# Antibody Fv against a WXG100 family type VII secretion target from Eubacteriales

Target sequence: MAEEKELYVVSAQLQALSEKLEGMQRTAAGCCDMLDQKAAELENFFAGRGGAALQKHFRRETECCREEMEGLHDYAERLQKIAAEYEAAEKENRNGAEGT

Starting Fv, with each chain numbered sequentially: VH: DVQLQESGPSLVKPSQTLSLTCSVTGDVDIDADWSWIRKFPGNRLEYMGYVNSNGYPYYNPSLKSRISITRDTSKNQYYLDLNSVTTEDTATYYCANFALDYWGQGTLVTVSA VL: DIVLTQSPATLSVTPGNSVSLSCRASQSVKTRLHWYQQKSHESPRLLIKYADIRESGIPSRFSGSGSGTDFTLSINSVETEDFGMYFCQQSYRDPLTFGGGTKLEIK

Modelled complex:
Amino acid sequence: MAEEKELYVVSAQLQALSEKLEGMQRTAAGCCDMLDQKAAELENFFAGRGGAALQKHFRRETECCREEMEGLHDYAERLQKIAAEYEAAEKENRNGAEGT
Amino acid sequence: DVQLQESGPSLVKPSQTLSLTCSVTGDVDIDADWSWIRKFPGNRLEYMGYVNSNGYPYYNPSLKSRISITRDTSKNQYYLDLNSVTTEDTATYYCANFALDYWGQGTLVTVSA
Amino acid sequence: DIVLTQSPATLSVTPGNSVSLSCRASQSVKTRLHWYQQKSHESPRLLIKYADIRESGIPSRFSGSGSGTDFTLSINSVETEDFGMYFCQQSYRDPLTFGGGTKLEIK
Repeated sequence: MAEEKELYVVSAQLQALSEKLEGMQRTAAGCCDMLDQKAAELENFFAGRGGAALQKHFRRETECCREEMEGLHDYAERLQKIAAEYEAAEKENRNGAEGT
Repeated sequence: DVQLQESGPSLVKPSQTLSLTCSVTGDVDIDADWSWIRKFPGNRLEYMGYVNSNGYPYYNPSLKSRISITRDTSKNQYYLDLNSVTTEDTATYYCANFALDYWGQGTLVTVSA
Repeated sequence: DIVLTQSPATLSVTPGNSVSLSCRASQSVKTRLHWYQQKSHESPRLLIKYADIRESGIPSRFSGSGSGTDFTLSINSVETEDFGMYFCQQSYRDPLTFGGGTKLEIK
């Protein structure tokens, strides 16, 4: 009874945290895309090699950022799997009580 | 649990602005982000964007110059404005949470002269 | 945009038989692939999240598999209530995108 409600609350909290992490990751990835686009636009203002060098530096930084944000994806997925395990455990407890 | 309900006009004339409201009830998380999706005739779904808990939106680039998504957190209401509509904007419009696991029932908006 | 291609477009099945629906992504979405069911006059309903995690309340006859670019939704022993549209959706990169759908209909 109390344990069943506690398992449901934990599952919901894990899902909510997972959603927040996905939001942070998606926002950060969008920022990286915007920076890549702005660097490409700036190349037209800075003639020749100066603009290309700037775009290269931005791409290096955004690639590193994207790799770091991949960890947030993985963590968010792990939280969803843990939440599913909590829900499965609640169902097994309920079925066992009814089956007896 | 969370419940979402879309409301607004079902008929809009070309060149006008389509304006819809999403009302959210139940166990609403004030930190939640809310999305808009539309379904065209022929069963094609398009993600339109979201607004986060701080009021900052993300817009699908395909709609960027025409779309505005805003919120009034005190009312748990979320708004879609789509400017300069054409008949190609005829679709069923849904609001949903960020993860797209809670959806409203949808509202059909027809754009016709 | 990441394009999701679903096949077949229409799948006719006799209740009691099993089916598999395919979704292929234009680039890797890792496991960020989700499956929805939509019946006539209803909203989409999440069935499977993260490729293989069944949403709470979804019958065990639904299962998902795959990673990267190739994903499958399986329905064991289709019931009459299962007929309708099925969509895949990726959450790896914005904008989120959906597949074109598979219509599951009675044979």

All structures and binding outcomes here are computed predictions, untested by experiment.

## Heavy Y50K + light K49N + light S56E

In the starting design, the initial reference, heavy Tyr50 rests against target Arg26 and hydrogen-bonds to Thr27. Light Lys49 hydrogen-bonds to target Gln80, and light Ser56 grazes target Glu87.

The mutant scores below the reference, which is kept. It has no reliable modelled placement, but repulsion is plausible: the swaps put lysine near arginine and glutamate near glutamate.

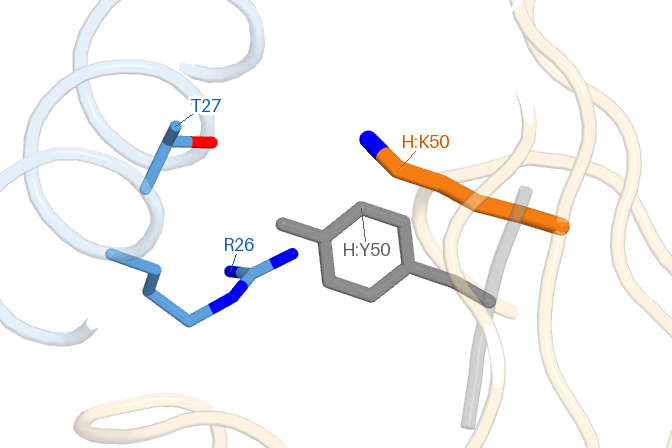
Heavy Y50K beside target Arg26 and Thr27, with the old side chain gray, the new one orange and target residues blue. Only one of the repeated predictions is pictured each time, with dashes for its possible hydrogen bonds; a bond that most other predictions lack is treated as absent in the text.

## Heavy Y50L + light I53T + light Y92I

Besides heavy Tyr50, these swaps replace light Ile53, which lies against target Gln80 and Lys81, and light Tyr92, which hydrogen-bonds to target Glu70 and, through its backbone, His73.

The predicted effect is negative. The binding geometry is uncertain, though losing tyrosine hydroxyls and some nonpolar surface may contribute.

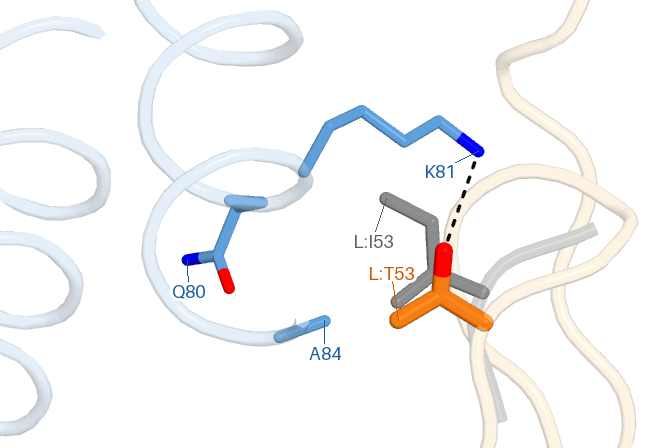
Light I53T near target Gln80, Lys81 and Ala84.

## Light K49M + S56E

Light Lys49, a framework residue, both touches and hydrogen-bonds to target Gln80, while light Ser56 in CDR-L2 just reaches target Glu87.

This mutant is predicted to bind worse, and no dependable complex emerges. Methionine cannot donate lysine's hydrogen bond, and the new glutamate may repel target Glu87. Either could be responsible.

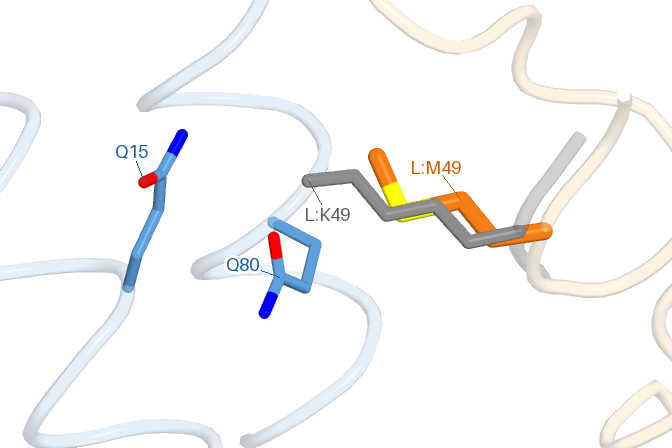
Light K49M with target Gln15 and Gln80.

## Heavy N97Y + light Y50L + light L96F

Heavy Asn97 has no lasting target contact. Light Tyr50 hydrogen-bonds to target Glu22 and lies across Glu77 and Gln80, while light Leu96 touches target Arg26.

The combination scores below the reference, without a trustworthy placement. Leucine cannot make the hydrogen bond to target Glu22, and the added rings may crowd the site.

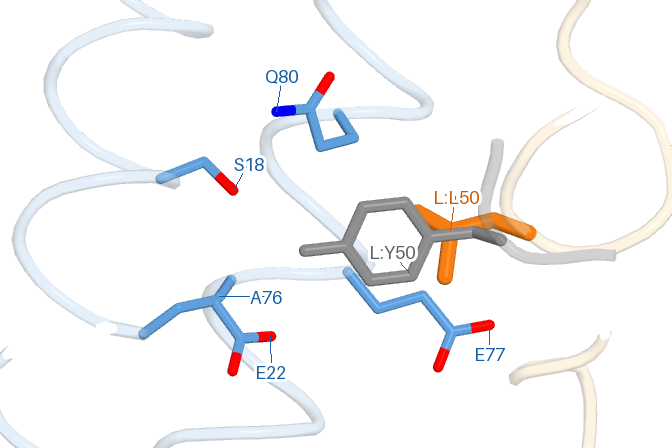
Light Y50L among target Glu22, Glu77 and Gln80.

## Heavy F98L + light L33V

Heavy Phe98 in CDR-H3 sits against target Glu22, Gly23 and Arg26. Light Leu33 makes no regular contact.

The predicted effect is positive, and both swaps enter the reference. Heavy Leu98 only brushes target Glu19, Gly23 and Arg26, light Val33 stays off the target, and light Thr31 stops resting against target Glu77. These contacts do not explain the gain, although a smaller side chain might fit the helix more easily.

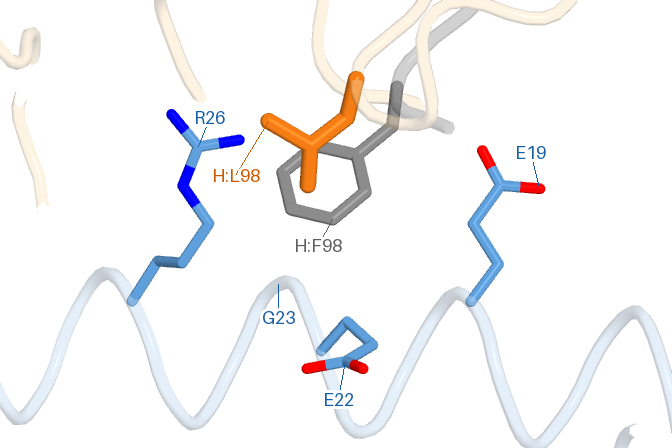
Heavy F98L facing target Glu19, Glu22, Gly23 and Arg26.

## Heavy I30P + A99L

Heavy Ile30 does not engage the target, and heavy Ala99 touches target Glu19.

The mutant is predicted to bind better and becomes the reference. Heavy Leu99 covers target Glu19 and Glu22, and heavy Leu98 now settles against Glu19 too. Leucine probably helps by covering the glutamates' nonpolar stems, though heavy Pro30 could contribute indirectly by stiffening CDR-H1.

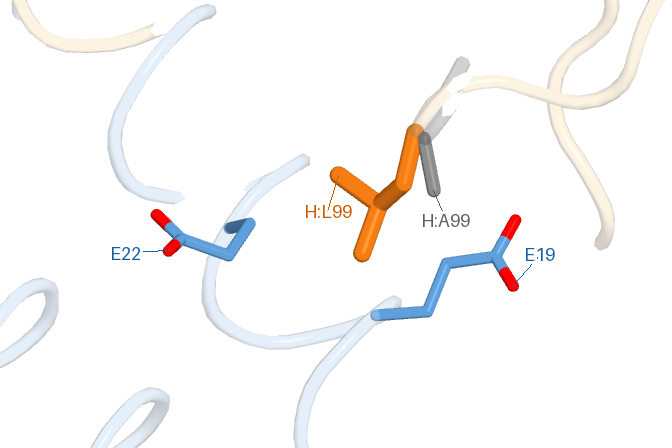
Heavy A99L next to target Glu19 and Glu22.

## Light K30N + R32Y

Light Lys30 forms a salt bridge with target Glu70. Light Arg32 bridges to target Asp74 and Glu77 and lies against His73, hydrogen-bonding to it.

The mutant scores about level with the reference, so neither swap is kept. Light Asn30 loses contact, and heavy Leu98 eases off target Glu19. Light Tyr32 rests on target His73 and Glu77 and hydrogen-bonds to the Asp74 backbone, which may offset the missing salt bridges.

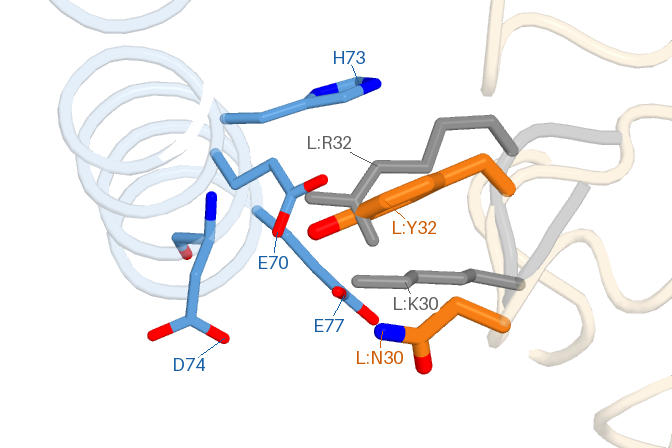
Light R32Y and K30N with target Glu70, His73, Asp74 and Glu77.

## Light V29I + E55A + Y92S

Light Val29 and Glu55 have no stable target contacts, while light Tyr92 hydrogen-bonds to target Glu70.

This mutant scores above the reference and replaces it. Light Ser92 only skims target His73, and the other new residues stay off the target. Elsewhere, light Lys30 gains a salt bridge to target Asp74, light Asp52 gains one to target Lys81, and the heavy Leu98 backbone hydrogen-bonds to target Glu19. Removing a bulky ring and a negative charge may let the Fv settle better on this acidic surface, but no swap is isolated.

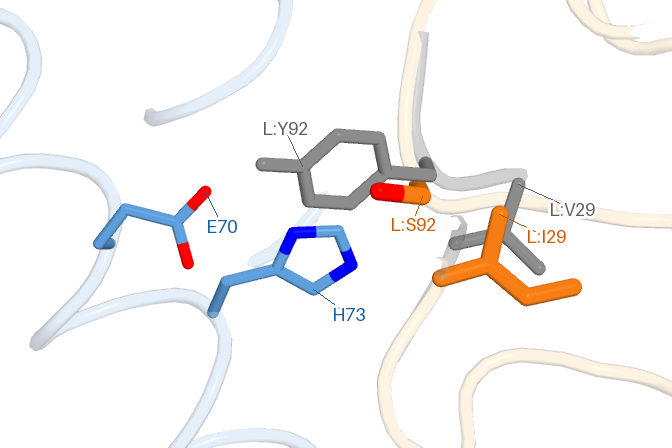
Light Y92S and V29I, shown with target Glu70 and His73.

## Heavy D31R + light I53R

Heavy Asp31 grazes target Lys20, and light Ile53 lies against target Gln80 and Lys81.

The predicted effect is negative. Heavy Arg31 makes a backbone hydrogen bond with target Lys20, which also gains bonds to heavy Asp33 and Ser53. However, light Arg53 keeps only target Lys81, and light Lys49 loses its packing with target Gln80 and its bond to Gln15. Placing arginines beside target lysines may cost more than the new bonds return.

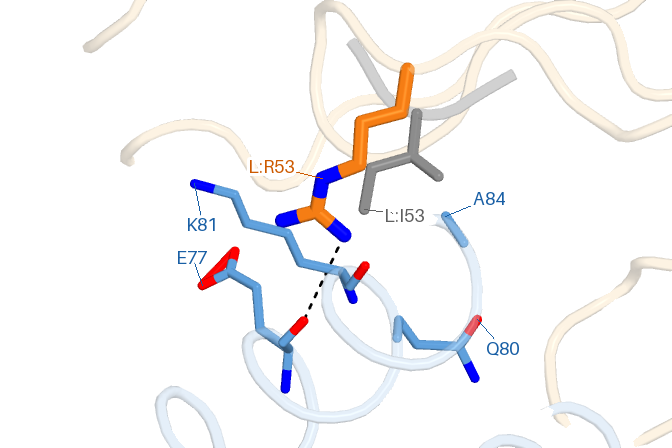
Light I53R beside target Gln80 and Lys81.

## Light D94S + L96G

Both CDR-L3 residues meet target Arg26, light Asp94 through a salt bridge and light Leu96 through packing.

The pair is predicted to bind worse. Neither replacement holds the target, and heavy Tyr47 loses its hydrogen bond to target Arg26. Heavy Leu98 moves against that arginine, but apparently cannot make up for its lost partners.

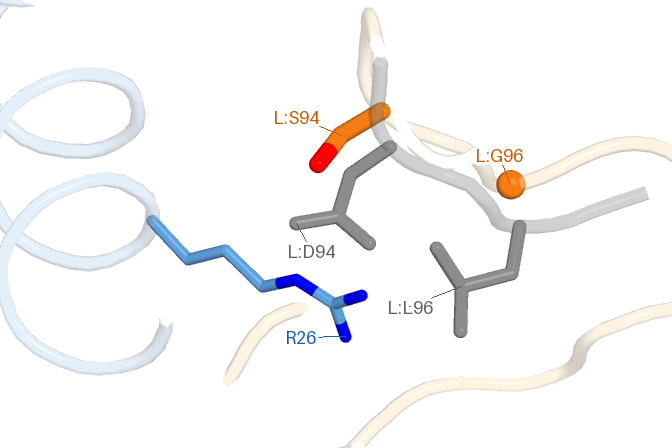
Light D94S and L96G around target Arg26.

## Heavy D33R + L98K + L99K

Heavy Asp33 brushes target Glu19 and Gly23. Heavy Leu98 and Leu99 cover target Glu19, with the latter also reaching Glu22.

The mutant scores far below the reference and cannot be placed reliably. Although the patch carries glutamates, target Lys20 and Arg26 flank it. Repulsion and the cost of burying charges may therefore outweigh any attraction.

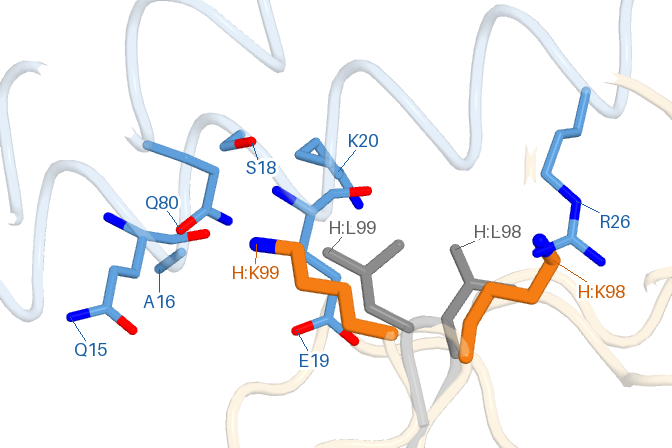
Heavy L98K and L99K laid onto the reference pose, near target Glu19, Lys20 and Arg26.

## Heavy L99F + light R32H

Heavy Leu99 rests on target Glu19 and Glu22. Light Arg32 now bridges to target Glu70 and Asp74 while holding His73.

The predicted effect is strongly negative. Heavy Phe99 keeps the same partners, and light His32 touches target His73 and hydrogen-bonds to Glu77. The salt bridges vanish, as do the bonds from heavy Tyr47 to target Arg26 and heavy Leu98 to target Glu19. Since losing light Arg32 was tolerated with tyrosine, histidine may be a poorer substitute, or phenylalanine may disturb the fit.

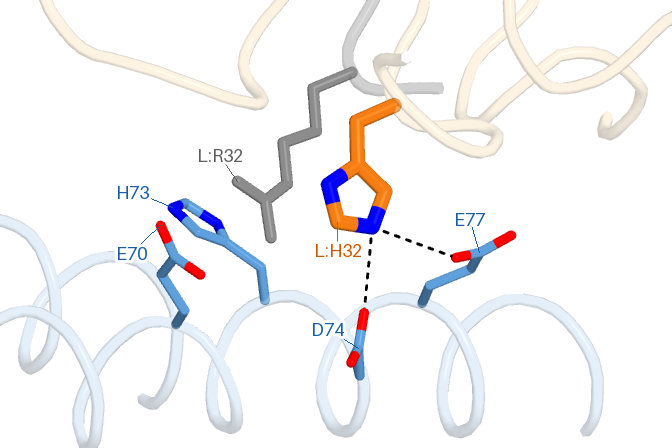
Light R32H among target Glu70, His73, Asp74 and Glu77.

## Heavy D31N + light K49L + light Y50R

Heavy Asp31 has only slight contact with target Lys20. Light Lys49 hydrogen-bonds to target Gln15 and Gln80, and light Tyr50 spans target Glu22, Glu77 and Gln80.

This mutant is predicted to bind much worse, with no credible arrangement on the target. Leucine cannot replace lysine's hydrogen bonds, and arginine, despite nearby glutamates, may fit less well than the flat ring.

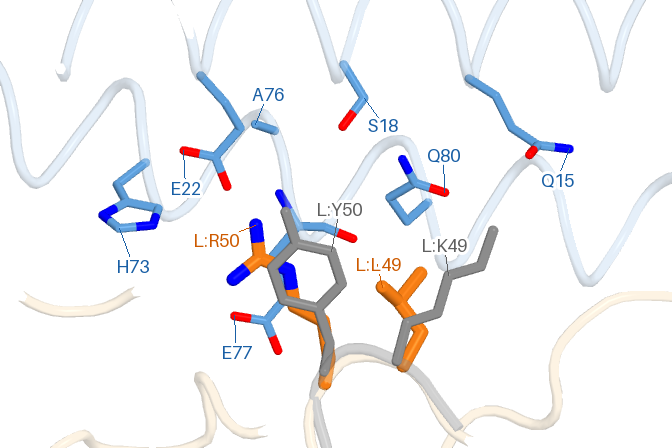
Light Y50R and K49L overlaid on the reference pose, with target Gln15, Glu22, Glu77 and Gln80.

## Heavy Y50T + light Y50I + light L96G

Heavy Tyr50 and light Leu96 lie against target Arg26. Light Tyr50 hydrogen-bonds to target Glu22 and covers Glu77 and Gln80.

The result scores below the reference. Heavy Thr50 hydrogen-bonds to target Arg26, but light Gly96 loses contact. Light Ile50 keeps the packing without the bond to target Glu22. Other contacts shift both ways, and reduced cover for target Arg26 is one likely cost.

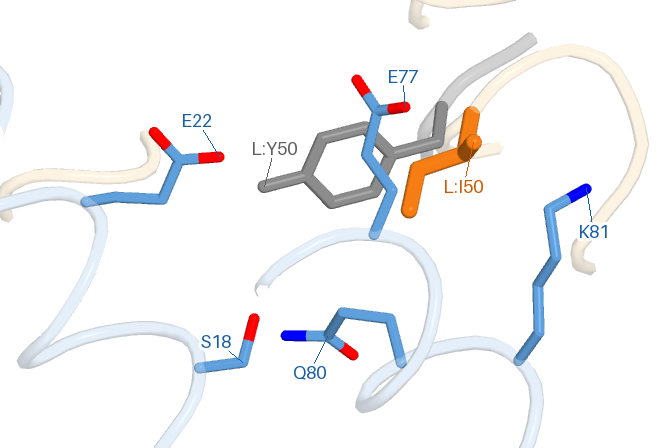
Light Y50I with target Glu22, Glu77 and Gln80.

## Light K30Q + D52G + L96F

Light Lys30 bridges to target Glu70 and Asp74, light Asp52 bridges to target Lys81, and light Leu96 touches target Arg26.

The predicted effect is sharply negative. Light Gln30 only grazes the acids, light Gly52 loses contact, and light Phe96 still meets target Arg26. The light Ser91 backbone also loses its bond to target His73. The missing salt bridges may matter together, though an earlier mutant tolerated losing light Lys30.

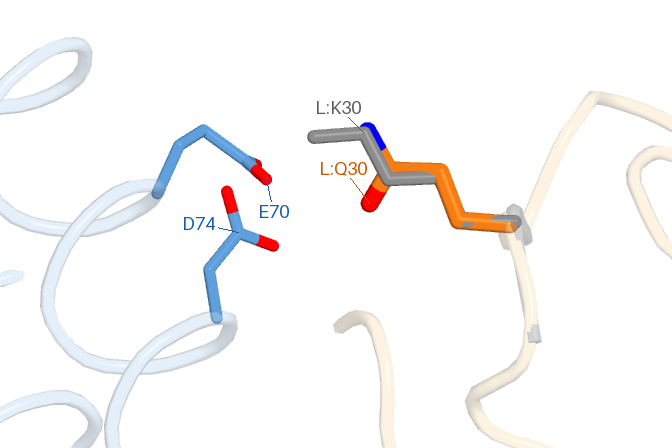
Light K30Q opposite target Glu70 and Asp74.

## Heavy L98S + light K30N + light R93H

Heavy Leu98 holds target Glu19 through packing and a backbone hydrogen bond. Light Lys30 pairs with target Glu70 and Asp74, while light Arg93 sits near the like-charged target Arg66.

The mutant falls far below the reference in predicted binding. Heavy Ser98 merely brushes target Glu19, light Asn30 brushes target Asp74, and light His93 has no lasting contact. Any relief from repulsion seems outweighed by loosening both patches.

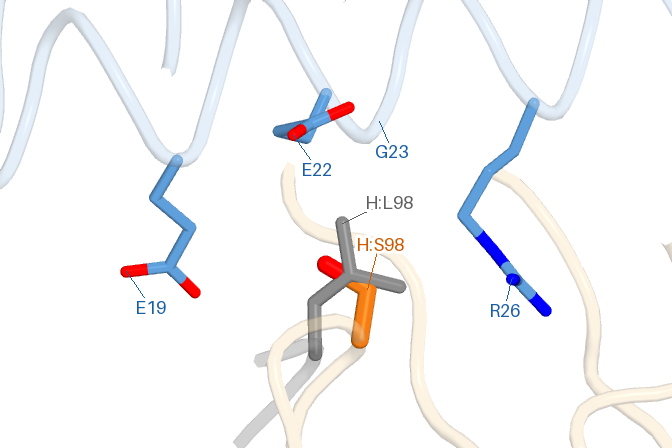
Heavy L98S near target Glu19, Glu22, Gly23 and Arg26.

## Heavy Y50E + heavy S53G + light S92R

Heavy Tyr50 rests against target Arg26, heavy Ser53 makes no regular contact, and light Ser92 skims target His73.

The mutant is predicted to bind far worse. Heavy Glu50 does form a salt bridge with target Arg26, and light Arg92 forms one with target Glu70. However, heavy Tyr47 loses its bond to target Arg26, heavy Leu98 lets go of target Glu19, and heavy Asp33 comes near that like-charged glutamate. The new pairs seem to come at the expense of the existing fit.

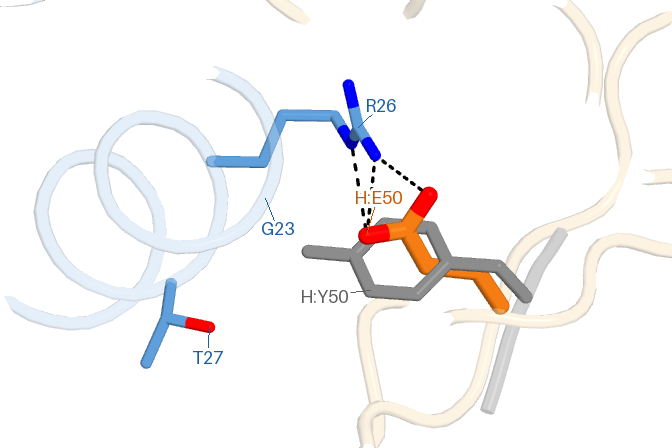
Heavy Y50E beside target Gly23, Arg26 and Thr27.

## Final design and target preferences

The best design carries heavy I30P + F98L + A99L and light V29I + L33V + E55A + Y92S. It scores far above the start, with moderate confidence in the predicted interface.

Final Fv: VH: DVQLQESGPSLVKPSQTLSLTCSVTGDVDPDADWSWIRKFPGNRLEYMGYVNSNGYPYYNPSLKSRISITRDTSKNQYYLDLNSVTTEDTATYYCANLLLDYWGQGTLVTVSA VL: DIVLTQSPATLSVTPGNSVSLSCRASQSIKTRVHWYQQKSHESPRLLIKYADIRASGIPSRFSGSGSGTDFTLSINSVETEDFGMYFCQQSSRDPLTFGGGTKLEIK

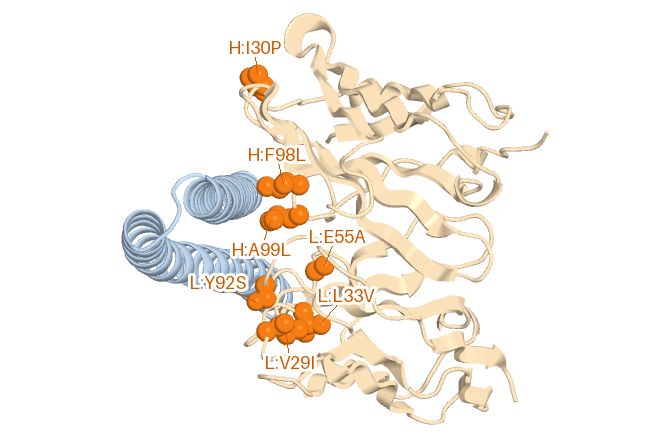
The final complex, with the target pale blue, the binder pale orange and side chains that differ from the start as orange spheres.

Because swaps came in groups, preferences at single positions are inferences. On this helical face, the predictions favor leucines at heavy 98 and 99 over target Glu19 and Glu22. They also favor surrounding target Arg26 with heavy Tyr47 and Tyr50, the acidic light Asp94 and the aliphatic light Leu96.

Target Glu70, His73 and Asp74 suit basic residues at light 30 and 32, although asparagine with tyrosine did about as well in an earlier reference. A small serine suits nearby light 92. Around target Glu77, Gln80 and Lys81, the favored set is light Lys49 as a hydrogen-bond donor, Tyr50 as a ring that also bonds to target Glu22, Asp52 as a counter-charge and Ile53 for nonpolar contact.

The predictions disfavor replacing either chain's Tyr50, charging the CDR-H3 leucines, placing like charges near target Lys20, Arg26, Lys81 or Glu87, and adding salt bridges that displace established contacts.